Designing a nanobody against caffeine dehydrogenase subunit gamma

The target is the gamma subunit of caffeine dehydrogenase, and the site is a surface of helices and loops.

Target sequence: MSMHTIHCQINGKPRELNTEGRRTLGDLLRHDVGLTGTHYGCEHGVCGACTILFDGRTTRACLTLAVQADGHAITTVEGLANPDGTLSILQQAFHECHALQCGFCTPGMLATLTELIRDNPDPTEAEIRDALTGNLCRCTGYQSIVDAALLAAKRYREIGMAVSREETK

Starting nanobody: EVQLVESGGGVVQPGGSLRLSCAASGSISSIDSVAWYRQAPGKQRELVALINSSGRIKSADSVKGRFTISRVNAKDTVYLQMNSLRPEDTALYYCYMMDFLGVDGRAYWGQGTLVTVSS

Folding the sequences together gives this model.
């Protein structure tokens, strides 16, 4: 009888949840909160399909206990869309670069690349490939995902430049 | 509307030092990463140094050991300490800040401050 009350933020919304001490964060998200965009591949942390953002950092939801989320902020793929529900720059870049094949690995890839671009707005191809070493994909080659990350990072950098006073000369 | 204001540029002799600063004029809800970029005449804008929200720093190889980026989180102010300046460091230096609102953020660019290193 190890029921715990936890208080966390999930996709920007405060939640109060009761959970068993052994329950994984992935199970909490999928079954108790109904956020099923997080996928399980291996459940041993090697494939990366369960990658989410935990306080803005990548975390394997299948290796994290739900009780560890108490006092923390969780972002899943459902929370990676714009507030109005439109595709993000990164998601649109995935579409444009044909990085969306089967969709199984995509939630984890988006989480990893979101962290990367926040930390490094001008990543090199090598840095992108290094960040993706923990995210296995069997549906596409990594080149299309790398191309999408480069395109997205460039677009994020270009936001706001269109209103520069330099354009008026 | 948010604007970044750079200061601290100028003319300096080789081996000299300058300290650039950048402050936001306006409200930024959160800042995930801050950086300095530079653009020399006839060249593309390039990253000089960045510091993320956890304090991790990335610098261009050409400035490692000579330039130090720092930020004062409470004031949304970013500094670039430039030591041992060389003529090849002559460029227009731009402040860059990313305010990540959910997934799509807003990038803010300053107008630039000129650094000239002449012998």
């Amino acid at each position: 009888m190890s029921m715990h009350t936890i208080h966390c933020q999930i996709n920007g919304k405060p939640r109060e949840l009761n959970t068993e001490g052994r329950r994984t964060l992935g199970d909490l998200l999928r079954h108790d909160v109904g956020l099923t965009g997080t996928h399980y591949g291996c459940e041993h942390g090697v494939c990366g399909a369960c990658t989410i953002l935990f306080d803005g950092r990548t975390t394997r939801a299948c290796l994290t206990l739900a009780v560890q989320a108490d006092g923390h902020a969780i972002t899943t793929v459902e929370g990676l869309a714009n507030p109005d529900g439109t595709l993000s720059i990164l998601q649109q870049a995935f579409h444009e670069c044909h990085a969306l094949q089967c969709g199984f690995c995509t939630p984890g890839m988006l989480a990893t690349l979101t962290e990367l671009i926040r930390d490094n707005p001008d990543p090199t191809e090598a840095e992108i490939r290094d960040a993706l070493t923990g995210n296995l994909c069997r549906c596409t080659g990594y080149q299309s995902i790398v191309d999408a990350a480069l395109l997205a990072a460039k677009r994020y950098r270009e936001i706001g430049m269109a209103v520069s006073r330099e354009e008026t000369k | 509307e948010v604007q970044l204001v750079e200061s601290g540029g100028g003319v300096v002799q080789p081996g000299g030092s300058l300290r650039l600063s950048c402050a936001a004029s306006g409200s930024i809800s959160s800042i995930d990463s801050v950086a300095w970029y530079r653009q020399a005449p006839g060249k593309q804008r390039e990253l000089v140094a960045l510091i993320n929200s956890s304090g991790r720093i990335k610098s261009a190889d050409s400035v490692k050991g000579r330039f130090t980026i720092s930020r004062v989180n409470a004031k949304d102010t970013v500094y670039l300490q430039m030591n041992s300046l060389r003529p090849e460091d002559t460029a227009l230096y731009y402040c860059y800040m990313m305010d990540f609102l959910g997934v799509d953020g807003r990038a803010y660019w300053g107008q630039g401050t000129l650094v000239t290193v002449s012998s």

Residues are numbered sequentially along each chain, not by an antibody scheme. The site includes the target's stretch from Thr114 to Glu127, the neighbouring segment from Tyr156 to Met161, and the region from Leu80 to Ile89. All structures here are computed models of the complex, and all outcomes are predictions drawn from them, not measurements. Each mutant is made from, and compared with, the best design so far, and all swaps are in the binder.

1. Tyr96Asp and Met98Trp, both in CDR3, weaken predicted binding. In the starting design, Tyr96 rests against target Pro121 and Arg157, and Met98 against target Tyr156. The mutant cannot be placed reliably. A short acid may suit this surface poorly, or tryptophan may be too bulky.

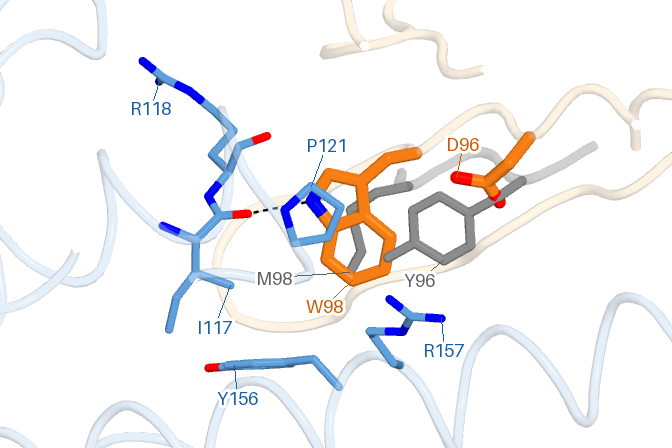
Met98Trp and Tyr96Asp near target Pro121, Tyr156 and Arg157, with old side chains gray, new ones orange and target residues blue. Dashes in these pictures mark polar contacts in a single prediction; only those that persist from model to model count as bonds in the text.

2. With Ser54Arg in CDR2 and Val103Gly and Asp104Gln in CDR3, the mutant ranks higher, and all three swaps are kept. Ser54 had no steady partner, whereas Arg54 lies against target Arg57 despite their like charges. Gly103 trades valine's packing with target Leu80, Ala81 and Ser88 for a backbone hydrogen bond to target Tyr156. Gln104 meets target Pro83, giving up aspartate's hydrogen bonds to target Ile89 and Tyr156. Glycine may let the loop settle differently, though no swap can be credited alone.

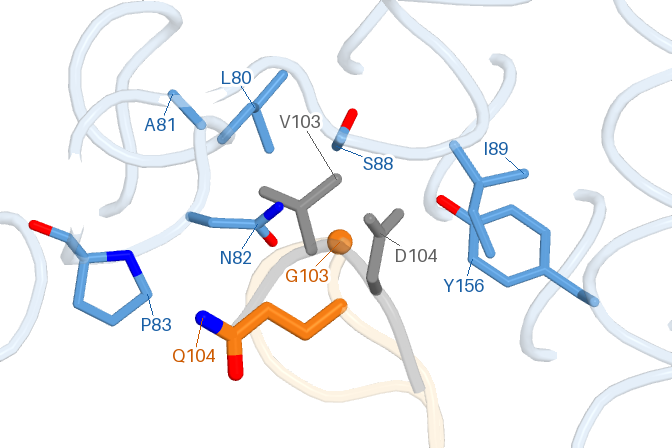
Asp104Gln and Val103Gly beside target Leu80, Pro83, Ile89 and Tyr156.

3. The modelled interface deteriorates with Ser33Asn in CDR1 and Gly102Ala in CDR3. Like serine, Asn33 hydrogen-bonds to the backbone of target Arg118 and touches target Pro121, while Ala102 finds no lasting partner. Binder Leu50 gains contact with that proline, and binder Gln104 leaves target Pro83. These small changes do not clearly explain the result.

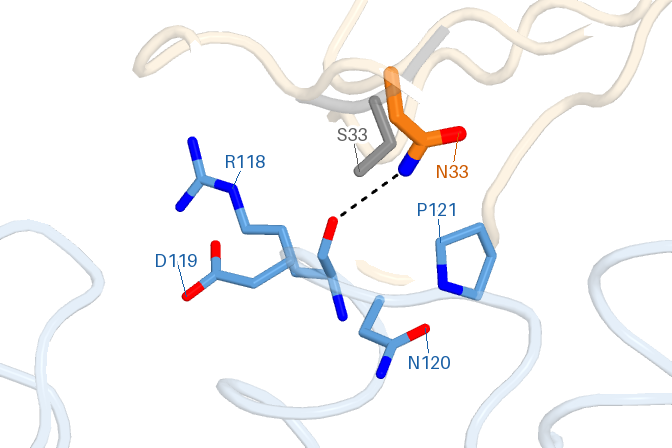
Ser33Asn beside target Arg118 to Pro121.

4. Leu50Ser in CDR2 and Gly102Asn in CDR3 leave the ranking about the same and are not kept. Both positions only graze the target before and after, which probably explains why they tolerate polar replacements.

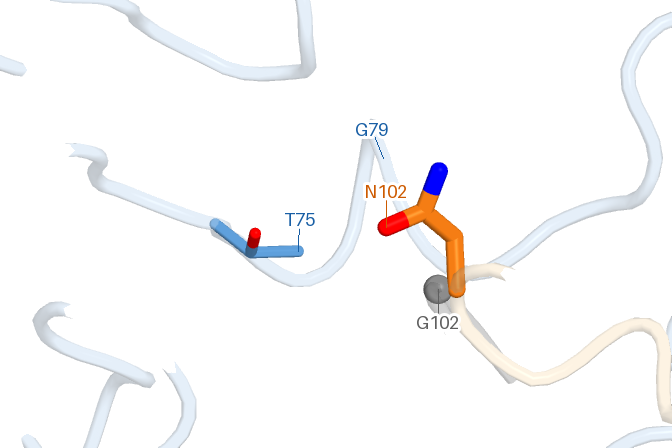
Gly102Asn near target Thr75 and Gly79.

5. Pairing Asp32Met with Ser33Ile in CDR1 makes predicted binding far weaker. Asp32 had formed a salt bridge with target Arg118, and Ser33 a hydrogen bond to that residue's backbone. Neither hydrophobic side chain can supply those bonds, a plausible cause, but the mutant's placement is too uncertain to show new contacts.

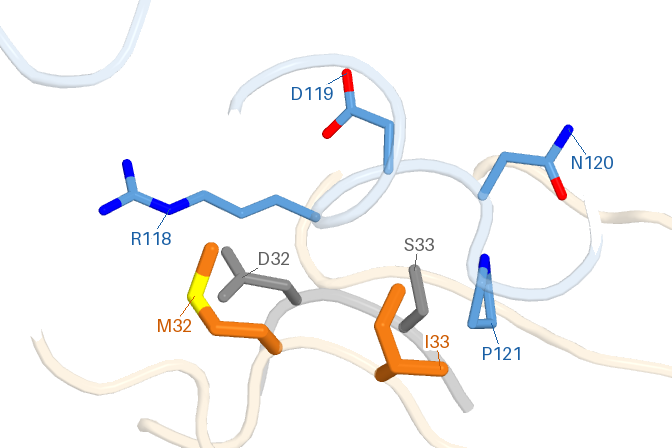
Ser33Ile and Asp32Met alongside target Arg118 to Pro121.

6. The mutant carrying Leu50Gly and Gly103Gln ranks far lower. No dependable binding arrangement emerges. Leu50 had only brushed the target, while Gly103 made the backbone bond to target Tyr156. Glutamine may disturb that loop shape, or removing leucine may loosen the binder's own structure.

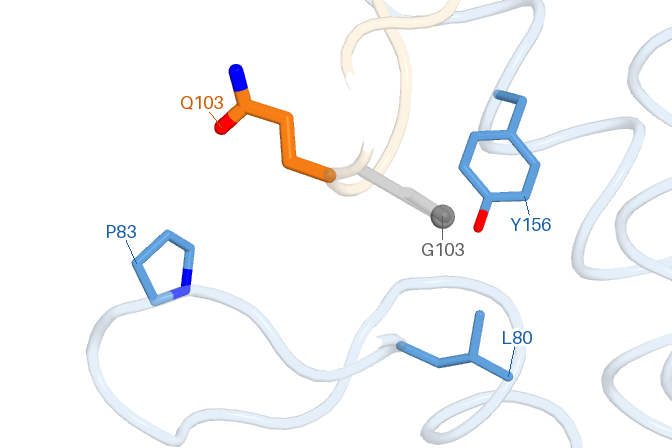
Gly103Gln, laid onto the earlier design's pose, near target Leu80, Pro83 and Tyr156.

7. Lys58Pro in CDR2 and Phe100Val in CDR3 make the modelled interface deteriorate sharply. Lys58 had a salt bridge to target Glu127 and hydrogen bonds to target Asn120 and the Asp122 backbone. Phe100 lay against target Thr114, Ile117, Arg118 and Tyr156. The new contacts are uncertain, but proline cannot replace lysine's bonds and valine has less reach, so both could contribute.

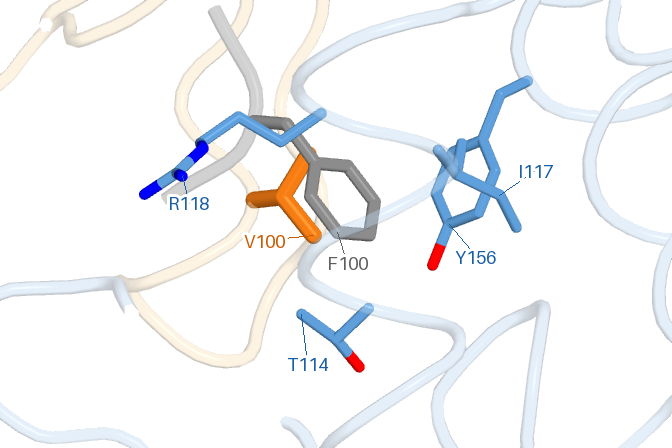
Phe100Val among target Thr114, Ile117, Arg118 and Tyr156.

8. Predicted binding is stronger with Ser33Val and Phe100Leu, and both are carried forward. Val33 gives up serine's hydrogen bond and nestles against target Asp119 and Pro121. Leu100 still reaches target Ile117, Arg118 and Tyr156, so an aromatic ring seems unnecessary here. Binder Met98 also shifts from target Tyr156 to Pro121. A better nonpolar fit is a reasonable reading, with each swap's share unknown.

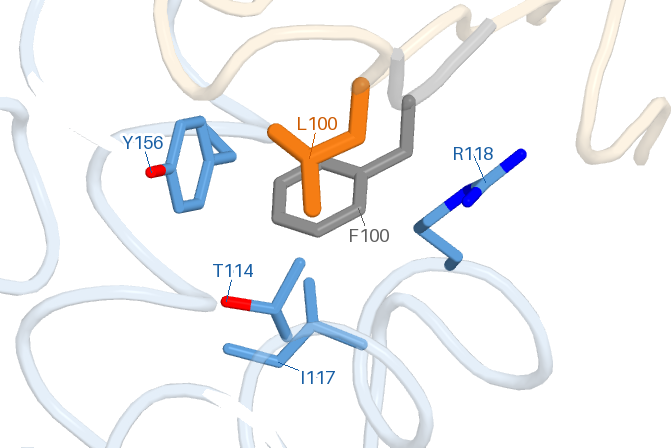
Phe100Leu among target Thr114, Ile117, Arg118 and Tyr156.

9. Met98Phe and Leu101Val in CDR3 improve the modelled interface, and this mutant becomes the best design so far. Where methionine touched target Arg118 and Pro121, the phenyl ring spans target Ile117, Pro121 and Tyr156, a largely nonpolar patch. Binder Gln104 also gains a backbone hydrogen bond to target Asn82, while binder Lys58 loses its bond to target Asn120. Position 101 has no steady contact either way, making Phe98 the likelier contributor, although an indirect effect of Val101 remains possible.

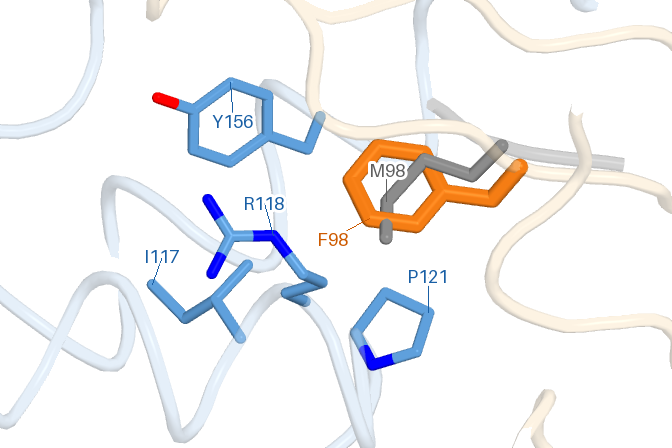
Met98Phe beside target Ile117, Arg118, Pro121 and Tyr156.

10. With Phe98Gln and Gly103Val, the design ranks far lower. The binder shifts on the target, and both new residues hydrogen-bond to target Arg118. These bonds apparently do not repay the loss of the ring's packing and of glycine's backbone bond to target Tyr156.

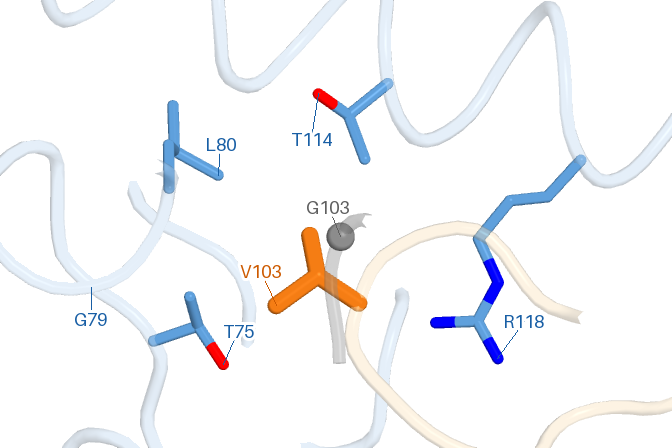
Gly103Val, with the old binder laid onto the new pose, near target Leu80, Thr114 and Arg118.

11. Asp32Tyr together with Gly103Gln gives weaker predicted binding. Tyr32 loses aspartate's contact with target Arg118, and Gln103 merely skims target Tyr156 and the loop around Asn82. Binder Gln104 and Trp109 lose hydrogen bonds to target Asn82 and Ile159 respectively, suggesting a disturbance that spreads along CDR3.

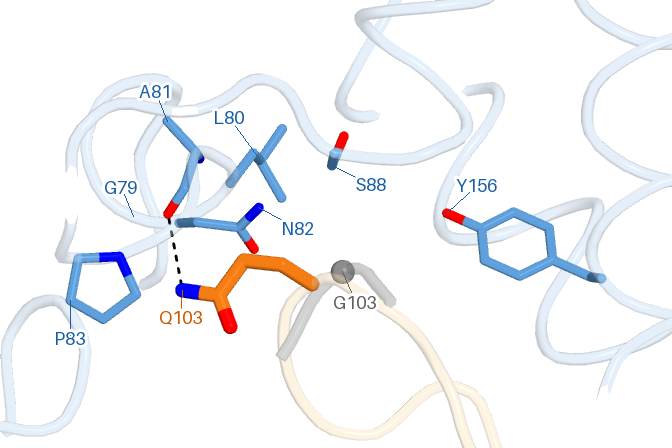
Gly103Gln near target Gly79 to Pro83, Ser88 and Tyr156.

12. The modelled interface deteriorates greatly with Arg54Trp and Lys58Arg in CDR2 and Gly105Thr in CDR3. In the best design so far, Arg54 and Lys58 form salt bridges with target Asp119 and Glu127 respectively, and Gly105 sits at the interface's edge. Tryptophan removes a charge, arginine alters the reach of another, and threonine may restrict the loop. Without a trustworthy model of the complex, these remain possibilities.

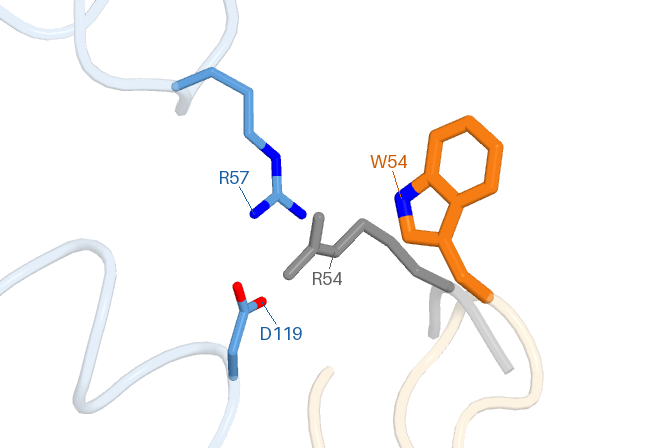
Arg54Trp, laid onto the earlier design's pose, beside target Arg57 and Asp119.

13. Combining Asp32Ser, Asn52Asp and Leu100Gln, one in each CDR, leaves predicted binding much weaker. Asn52 had hydrogen-bonded to the backbone of target Asp119, whereas Asp52 puts a negative charge beside that acid. Gln100 keeps target Arg118 but loses Thr114 and Tyr156, and binder Phe98 comes away from target Ile117 and Pro121. Repulsion and lost packing probably outweigh the new bond from Ser32 to the backbone of target Arg118.

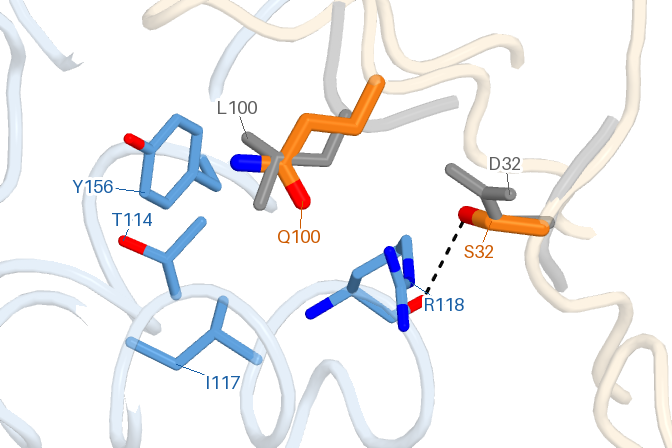
Leu100Gln and Asp32Ser near target Thr114, Arg118 and Tyr156.

14. Val33Trp and Phe98Tyr send the mutant far down the ranking. Both original side chains lie against target Pro121, and the mutant has no convincing docked position. Enlarging both may crowd this spot, and tyrosine's hydroxyl may sit poorly in nonpolar surroundings.

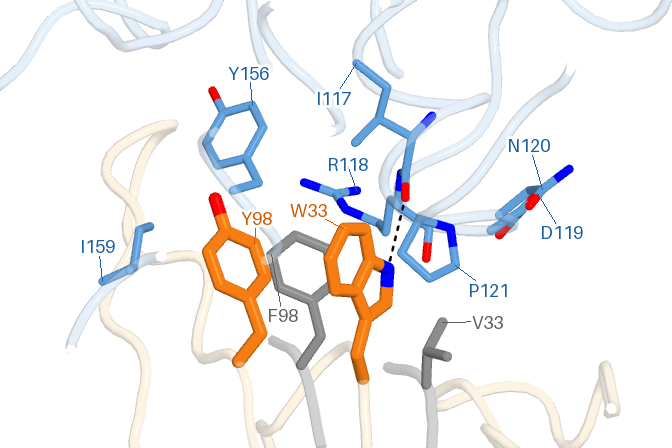
Val33Trp and Phe98Tyr near target Ile117, Asp119, Pro121 and Tyr156.

15. Predicted binding is essentially unchanged by Val34Glu in CDR1 and Asp99Arg in CDR3, and neither is kept. These positions have no steady target contact before or after, which may be why such large changes in charge matter little.

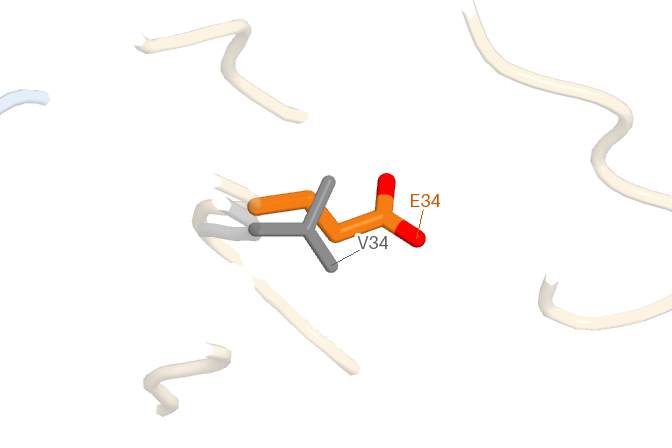
Val34Glu, with no target residue close enough to be drawn.

16. A mutant with Arg54Thr, Leu100Phe and Ala107Val ranks much lower. Thr54 loses the salt bridge to target Asp119 and scarcely reaches target Arg57, while binder Tyr37, Asn52 and Gln104 lose hydrogen bonds. In CDR3, Phe100 keeps leucine's partners and Val107 still meets target Ile159. This points toward position 54, although the added bulk of the other swaps may also matter.

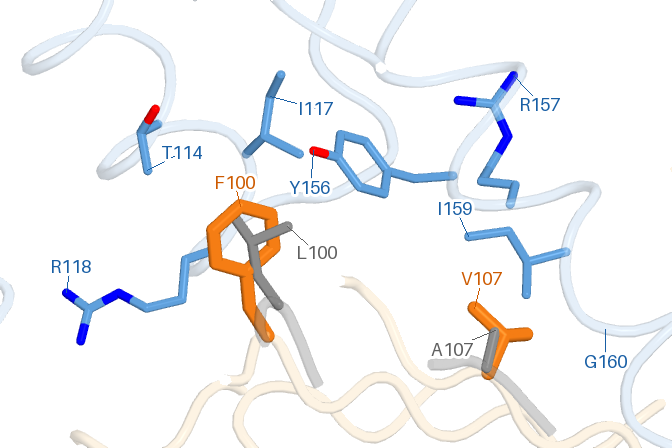
Leu100Phe and Ala107Val near target Thr114, Arg118, Tyr156 and Ile159.

The best design overall is mutant 9, which ranks far higher than the start. It carries Ser33Val, Ser54Arg, Met98Phe, Phe100Leu, Leu101Val, Val103Gly and Asp104Gln.

Final sequence: EVQLVESGGGVVQPGGSLRLSCAASGSISSIDVVAWYRQAPGKQRELVALINSRGRIKSADSVKGRFTISRVNAKDTVYLQMNSLRPEDTALYYCYMFDLVGGQGRAYWGQGTLVTVSS

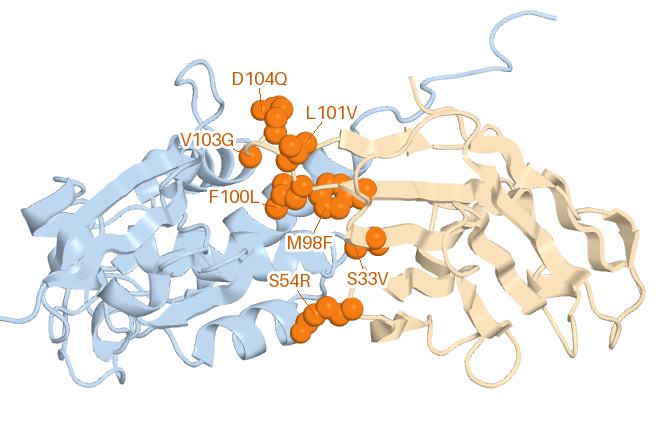
The whole final complex, with the target pale blue, the binder pale orange and side chains that differ from the start as orange spheres.

The predictions favor a binder with a closely fitted nonpolar centre. Binder Val33, Tyr96, Phe98 and Leu100 together cover target Ile117, Arg118, Pro121 and Tyr156, with a compact side chain at 33, rings at 96 and 98, and a medium hydrophobe at 100.

Around this centre, they favor positive binder residues Arg54 and Lys58 facing target Asp119 and Glu127, a neutral amide at binder 52, and binder Asp32 beside target Arg118. Binder Gly103 and Gln104 offer backbone bonds to target Tyr156 and Asn82. From the framework, Tyr37 bonds to target Asp122, and Trp109 holds the target's Arg157 to Met161 segment.

Changes to avoid in the binder are an acid at 52, polar side chains at 98 or 100, great bulk at 33, and replacement of Asp32, Arg54, Lys58 or Gly103. Because every mutant combines swaps, each of these preferences is an inference from grouped changes.